# Designing an antibody against an SmpA/OmlA lipoprotein

Our target was the lipoprotein SmpA/OmlA domain-containing protein from Omnitrophica bacterium.

Target sequence: MRRTLLIGLAVMCVAGCQTSKPLHVAAKDVRTAYVRQNPQLESPVKRAIRGGRVIPGMSKDDVEASWGEPYLRGGSRWEYRGWRNIYILFSGDRVTSVNFYSNL

Starting Fv, heavy chain (HC) and light chain (LC), each numbered sequentially: VH: QVQLVESGGGLVKPGGSLRLSCAASGFTFSNAFMSWVRQAPGKGLEWVGRIYPKSVGSTTDYAAPVKGRFTFSRDDSKNTLYLQMSSLKTEDTALYYCTTNGGSEIGSPDALAYWGQGTLVTVSS VL: DIQMTQSPSSLSASVGDRVTITCRASQSIRDALNWYQQKPGKAPKFLIYAANILQGGVPSRFRGSGSGTDFTLTISSLQPEDFATYYCQQRASEVSTFGQGTKVEIK

The predicted pose of the binder on its target:
Amino acid sequence: MRRTLLIGLAVMCVAGCQTSKPLHVAAKDVRTAYVRQNPQLESPVKRAIRGGRVIPGMSKDDVEASWGEPYLRGGSRWEYRGWRNIYILFSGDRVTSVNFYSNL
Amino acid sequence: QVQLVESGGGLVKPGGSLRLSCAASGFTFSNAFMSWVRQAPGKGLEWVGRIYPKSVGSTTDYAAPVKGRFTFSRDDSKNTLYLQMSSLKTEDTALYYCTTNGGSEIGSPDALAYWGQGTLVTVSS
Amino acid sequence: DIQMTQSPSSLSASVGDRVTITCRASQSIRDALNWYQQKPGKAPKFLIYAANILQGGVPSRFRGSGSGTDFTLTISSLQPEDFATYYCQQRASEVSTFGQGTKVEIK
């Protein structure tokens, strides 16, 4: 079965699951501690932070707890490095979109 | 071969307006981060701002001295970057360069890999 | 805004000399520093990105080093075509800034 051979090669998810994260997210113990310290967070946000993900509605603190310090920190746009560069757009303190830059 | 050709410079009085254009070729313009950098006669380089590719919202960032007075726009169908200047001041006098990363992520959006020859703006009474 | 301070403002050197130019940031910019070369009457030329990575086609005598706040451009053996003004540029924040430039003149 060629599936084992494909596992030995770089695998790209159609929905961008491997390309939907930066090269390094915050350490698991940091993410877990943050969720424990913030029990008021909505369940989808808690799950996202535990899993090292970013979803719309997260605050800037939530994003940093999940992904760590951004490569470039702007007022309404943060940049992370990954398989593709990732641009998080904010309205005020809240994530509105997570955008993936596709080069050449 | 990447080419950037600026135009629209000239003499304008303080308080006036001017629109610069940058015609681009030799790369996929719609993927490119585009910037303006200016250089006053005999002085150093000054970053003016940047405009992001359409795929990340075509948002803009501006240097403090020009924020609120200068507006970047891009027309991906014409491979052209624009700089609309208003409320011009004598300290805006400079050679204005169009620059780009050429659609590559090497070094960051402000890896200003390719430069035009510049267009001169003179703001004088 | 992040201020970039280059030193020296100018220097005189002979062909074959080792030339060192420094660039200091007013706060940590990690490795988000680029170097450019500009000859009189010409547009700047991109030399180095990420503090120490040479752009393709740039001679190996150019070397970038540093991280955080202190950065250095070194030309190991100055050539006649290297007489120019050199600029550093930071891209650690939304607003990018250049240093004031360092003019490298022939002896």

Nothing was measured: every structure and outcome here came from a prediction model.

## 1. HC Asn31Asp

We begin with HC Asn31Asp in CDR-H1, where the asparagine's backbone hydrogen-bonded to target Tyr101. Predicted binding was essentially unchanged, so the starting antibody remained the current lead. Aspartate kept the bond, probably because it did not involve the side chain.

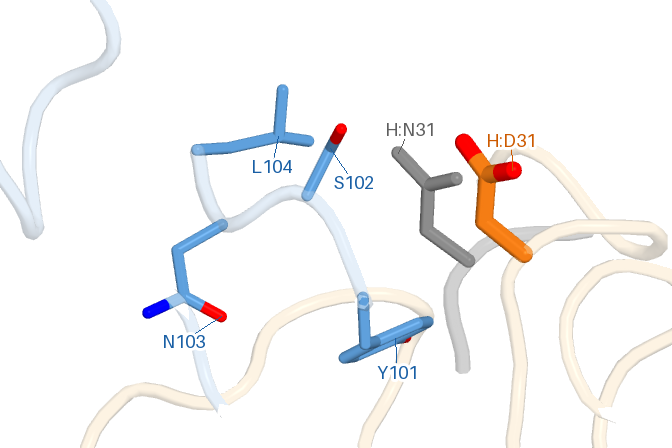
HC Asn31Asp near target Tyr101 and Asn103, with the old side chain gray, the new orange and the target blue. The close-ups each come from a single predicted structure, whose polar contacts are dashed; some don't hold up in repeat predictions, and the text doesn't count them.

## 2. Three tyrosine exchanges and a glycine

Next came HC Phe33Tyr, Tyr52Phe and Val56Tyr, with LC Arg91Gly. The original HC residues all touched target Tyr87, while LC Arg91 formed a salt bridge with target Glu79. This design was predicted to bind far worse. It could not be placed reliably on the target, leaving no contacts to explain why.

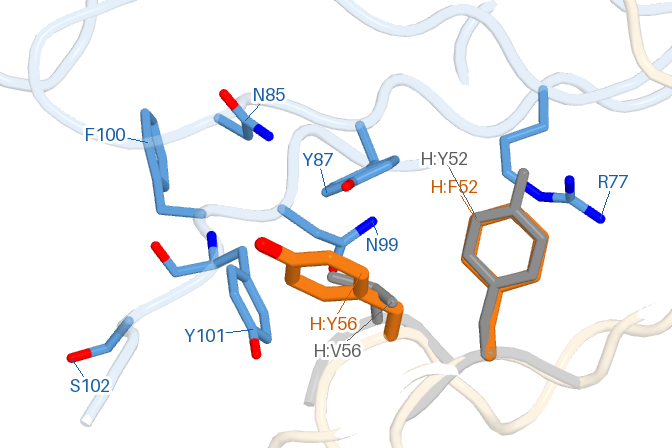
HC Val56Tyr and Tyr52Phe, overlaid on the earlier pose near target Arg77, Tyr87 and Tyr101.

## 3. Substitutions across four loops

Now consider HC Phe33Trp and Tyr52Leu, with LC Ala32Ser and Glu94Asn. Both original aromatics rested against target Tyr87, the alanine grazed target Tyr71, and the glutamate hydrogen-bonded to the backbone of target Gly75. The combination was predicted to weaken binding. Its position was uncertain, and no single substitution could be blamed.

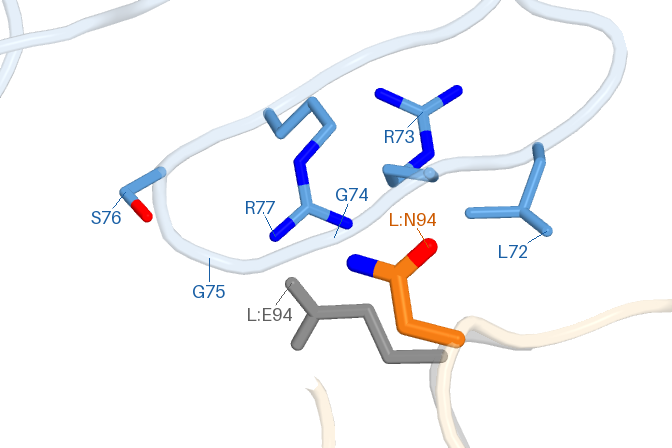
LC Glu94Asn, overlaid on the earlier pose beside target Gly74 and Gly75.

## 4. Replacing polar side chains

This design combined HC Asn31Leu and Glu105Val with LC Arg30Met and Glu94Tyr. The old residues contacted target Tyr101, Asn103, Tyr71 and Gly75, respectively. It was expected to be a much weaker binder. No dependable complex emerged, though losing polar partners for the target's backbone may have contributed.

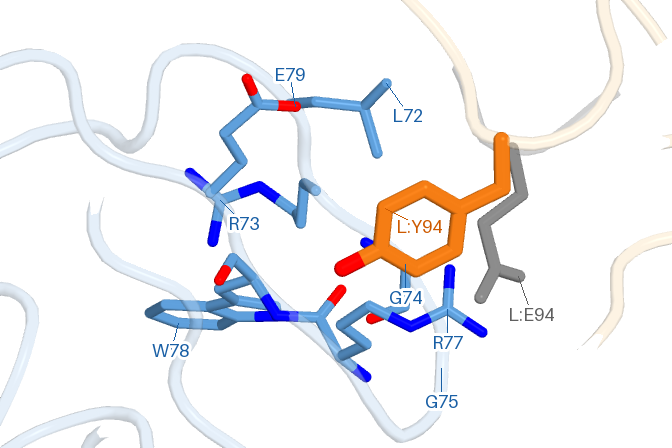
LC Glu94Tyr, overlaid on the earlier pose near target Gly74, Gly75 and Arg77.

## 5. HC Phe33Ala

What about HC Phe33Ala alone? The ring lay against target Tyr87 and Tyr101. Removing it was predicted to weaken binding. The antibody's placement became uncertain, plausibly because a methyl group could not fill the space beside those tyrosines.

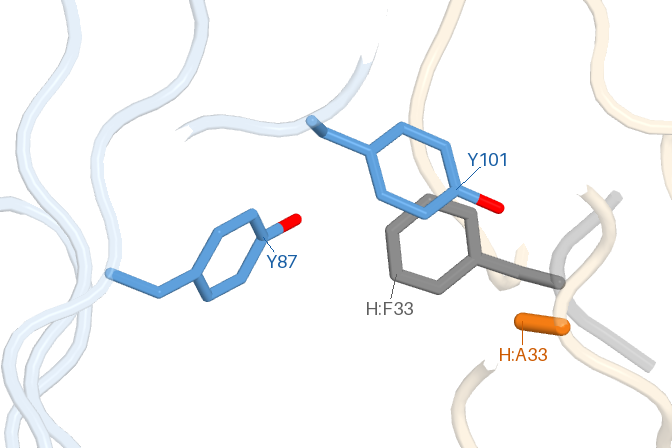
HC Phe33Ala beside target Tyr87 and Tyr101.

## 6. CDR-H2 and HC position 109

Here the substitutions were HC Tyr52Phe, Ser55Gln, Gly57Glu and Pro109Thr. The tyrosine hydrogen-bonded to target Arg77, the serine and proline only brushed the target, and the glycine had no consistent partner. This design was predicted to bind better and became the current lead.

HC Phe52 lost the hydrogen bond but stayed against target Arg77 and Tyr87. HC Gln55 reached target Tyr101 and the Ser102 backbone, HC Glu57 met target Leu89 and hydrogen-bonded to Ser97, and HC Thr109 touched target Tyr87. LC Glu94 also gained bonds to target Ser76 and Arg77. Longer CDR-H2 side chains probably helped by spanning gaps.

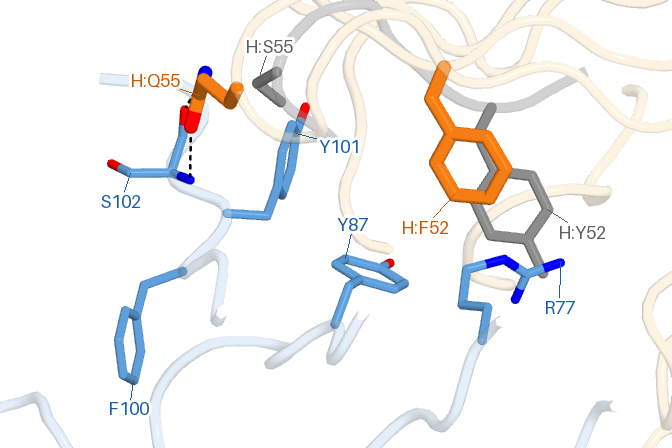
HC Tyr52Phe and Ser55Gln with target Arg77, Tyr87, Tyr101 and Ser102.

## 7. CDR-H1 and two other sites

Then came HC Asn31Leu, Phe33Met and Arg50Lys, with LC Ser93Tyr. On the target, the asparagine contacted Tyr101 and Asn103, the phenylalanine touched Tyr87 and Tyr101, the arginine sat near Arg77, and the serine grazed Leu72. A weaker binder than the current lead was expected.

HC Leu31 preserved its predecessor's contacts, and HC Lys50 still faced a positive charge. HC Met33 made a backbone bond to target Tyr101 but lost the ring's packing, a plausible cause given design 5.

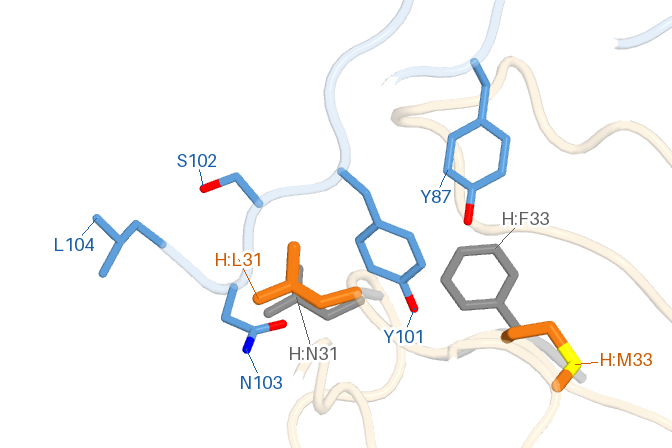
HC Asn31Leu and Phe33Met near target Tyr87, Tyr101 and Asn103.

## 8. HC Gln55Ile

HC Gln55Ile replaced the glutamine that leaned on target Tyr101 and hydrogen-bonded to the Ser102 backbone. The substitution was predicted to weaken binding. Isoleucine made only glancing contact, and LC Glu94 lost its bonds to target Ser76. The site apparently suited glutamine's reach and polar tip.

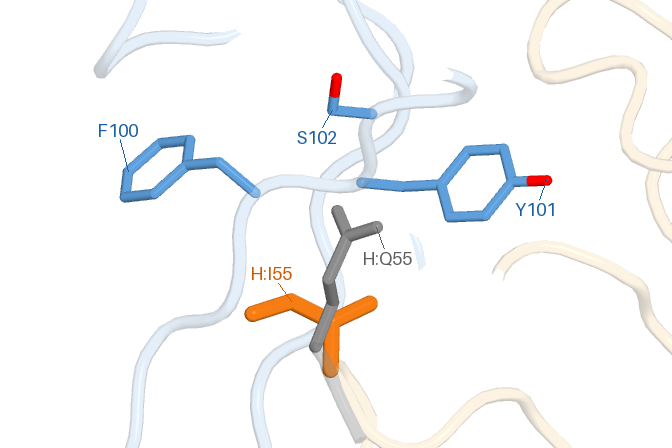
HC Gln55Ile beside target Phe100, Tyr101 and Ser102.

## 9. HC Ser104Asn

In CDR-H3, HC Ser104Asn changed a residue that just skimmed target Asn103. The design was predicted to bind about as well as the current lead and was not kept. Asparagine's contact was equally faint, which probably explained the indifference.

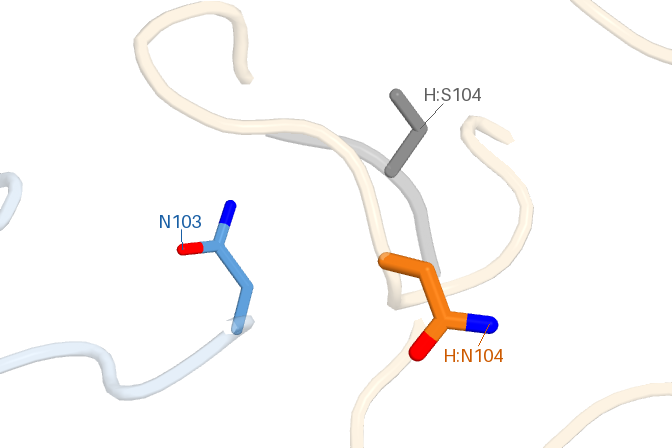
HC Ser104Asn next to target Asn103.

## 10. HC Gly107Asp

Further along that loop, HC Gly107Asp added a side chain where there had been no lasting contact. This was predicted to strengthen binding, and the design became the current lead. Aspartate formed a salt bridge with target Arg81 and a hydrogen bond with target Asn85. Its negative charge likely complemented this basic patch.

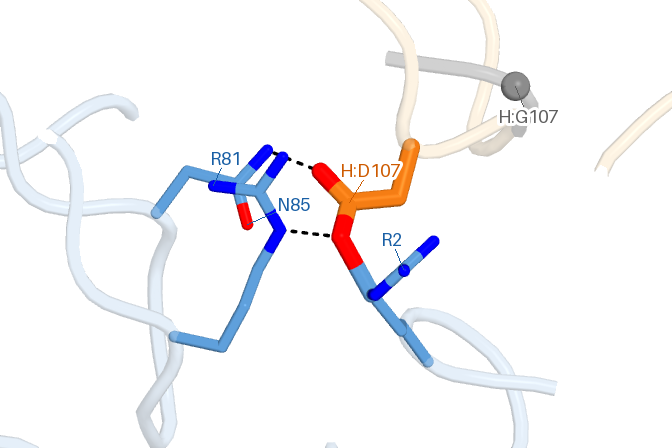
HC Gly107Asp near target Arg2, Arg81 and Asn85, with the earlier binder overlaid on the variant's pose.

## 11. Four CDR-H2 substitutions

Back in CDR-H2, we have HC Arg50Tyr, Phe52His, Gln55Val and Thr59Asn. On the target, the arginine neighboured Arg77, the phenylalanine touched Arg77 and Tyr87, the glutamine bonded to Ser102, and the threonine grazed Leu89. Far worse binding was predicted. No trustworthy placement resulted, but losing HC Gln55 was one suspect, given design 8.

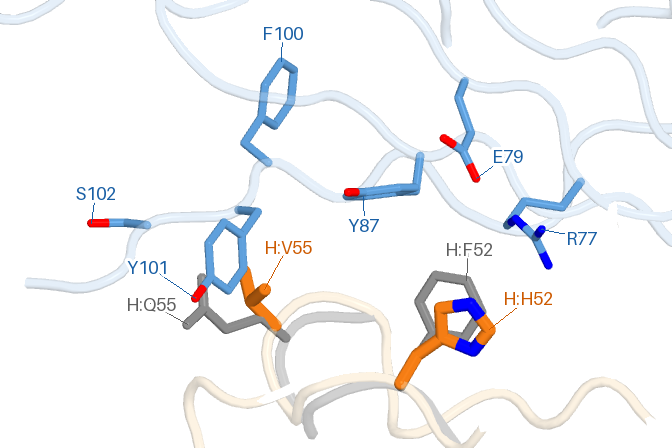
HC Gln55Val and Phe52His, overlaid on the earlier pose near target Arg77, Tyr87 and Ser102.

## 12. CDR-H2 with CDR-H3

The next design carried HC Gln55Gly, Glu57Gln, Gly103Ser and Asp107Tyr. The outgoing residues hydrogen-bonded to target Ser102, Ser97, Asn103 and Asn85, respectively, and the aspartate also paired with target Arg81. These substitutions were predicted to weaken binding greatly. The complex was too uncertain to interpret, though disturbing several polar anchors together could have been responsible.

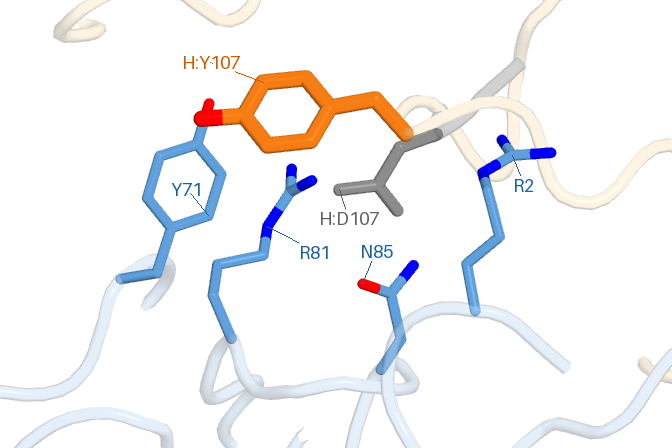
HC Asp107Tyr near target Arg2, Arg81 and Asn85.

## 13. Two conservative swaps and two tyrosines

Take HC Val56Ile, Glu105Asp and Asp110Tyr, with LC Arg91Tyr. On the target, the valine touched Tyr87, the glutamate brushed Arg3, Ile7 and Asn103, the aspartate had no regular partner, and the arginine paired with Glu79 while sitting near Arg81. Expected to be a stronger binder, this design became the current lead.

HC Ile56 added contact with target Tyr101, and HC Asp105 formed a salt bridge with target Arg2 and a hydrogen bond with Thr4. LC Tyr91 made little contact, but HC Tyr110 lay against target Leu72 and hydrogen-bonded to Glu79. HC Asp107 traded its salt bridge with target Arg81 for Arg2 and Arg3. Engaging the target's N-terminus may have outweighed some lost packing at its Tyr87, although no substitution was tested alone.

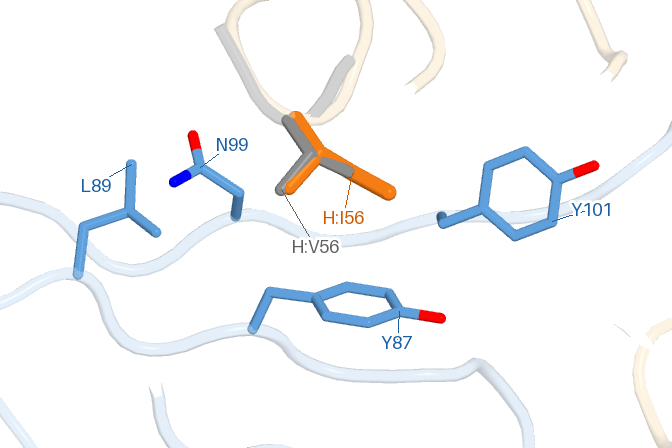
HC Val56Ile among target Tyr87, Leu89, Asn99 and Tyr101.

## 14. Two substitutions in each chain

HC Arg50Tyr and Pro53Thr came with LC Tyr49Lys and Glu94His. On the target, the arginine faced Arg77, the proline touched Tyr101, the framework tyrosine bonded to Arg2, and the glutamate bonded to Ser76 and Arg77. The design was predicted to bind much worse.

HC Thr53 kept its contact, but HC Tyr50 and LC Lys49 had no stable partners, and LC His94 touched only target Leu72. The lost LC hydrogen bonds probably outweighed any relief of repulsion at target Arg77.

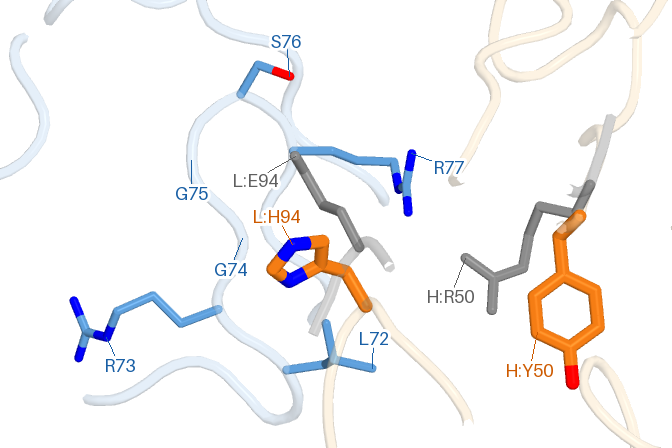
LC Glu94His and HC Arg50Tyr beside target Leu72 through Arg77.

## 15. Across the HC loops

This design combined HC Asn31Asp, Gln55Ser, Glu57Gly and Asp105Glu. The old residues' target partners included Asn103, Ser102, Ser97 and Arg2, respectively. The set was predicted to weaken binding. HC Asp31 kept only its backbone bond to target Tyr101, while the other three, restored to their starting identities, made little or no contact. Those lost polar interactions were the likely cause.

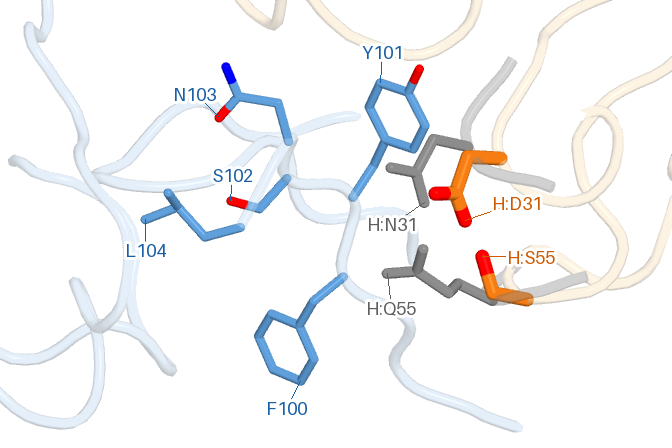
HC Asn31Asp and Gln55Ser near target Tyr101, Ser102 and Asn103.

## What the predictions favored

The best overall was design 13, which also carried the substitutions of designs 6 and 10. It was predicted to bind far better than the starting antibody.

Final sequence: VH: QVQLVESGGGLVKPGGSLRLSCAASGFTFSNAFMSWVRQAPGKGLEWVGRIFPKQIESTTDYAAPVKGRFTFSRDDSKNTLYLQMSSLKTEDTALYYCTTNGGSDIDSTYALAYWGQGTLVTVSS VL: DIQMTQSPSSLSASVGDRVTITCRASQSIRDALNWYQQKPGKAPKFLIYAANILQGGVPSRFRGSGSGTDFTLTISSLQPEDFATYYCQQYASEVSTFGQGTKVEIK

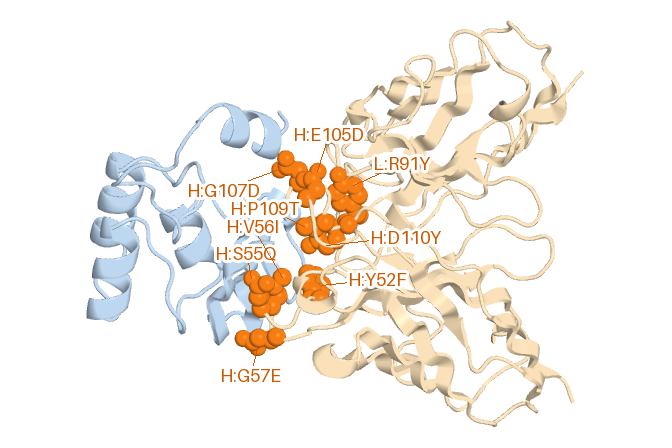
The final complex, with the target pale blue, the binder pale orange and substituted side chains as orange spheres.

So what did this target want? Around its Tyr87 and Tyr101, the predictions favored hydrophobic side chains: HC Phe33, Phe52, Pro53 and Ile56. Alongside, they favored long polar ones, with HC Gln55 and Glu57 reaching target Ser102 and Ser97. Short acids at HC 105 and 107 suited the target's basic N-terminus, supported by LC Tyr49. LC Glu94 held the loop around target Ser76, and HC Tyr110 partnered target Glu79.

Single substitutions supported HC Phe33, Gln55 and Asp107 most directly; the rest was inferred from combinations. The predictions argued against removing the ring at HC 33, making HC 55 hydrophobic and, less certainly, replacing LC Glu94.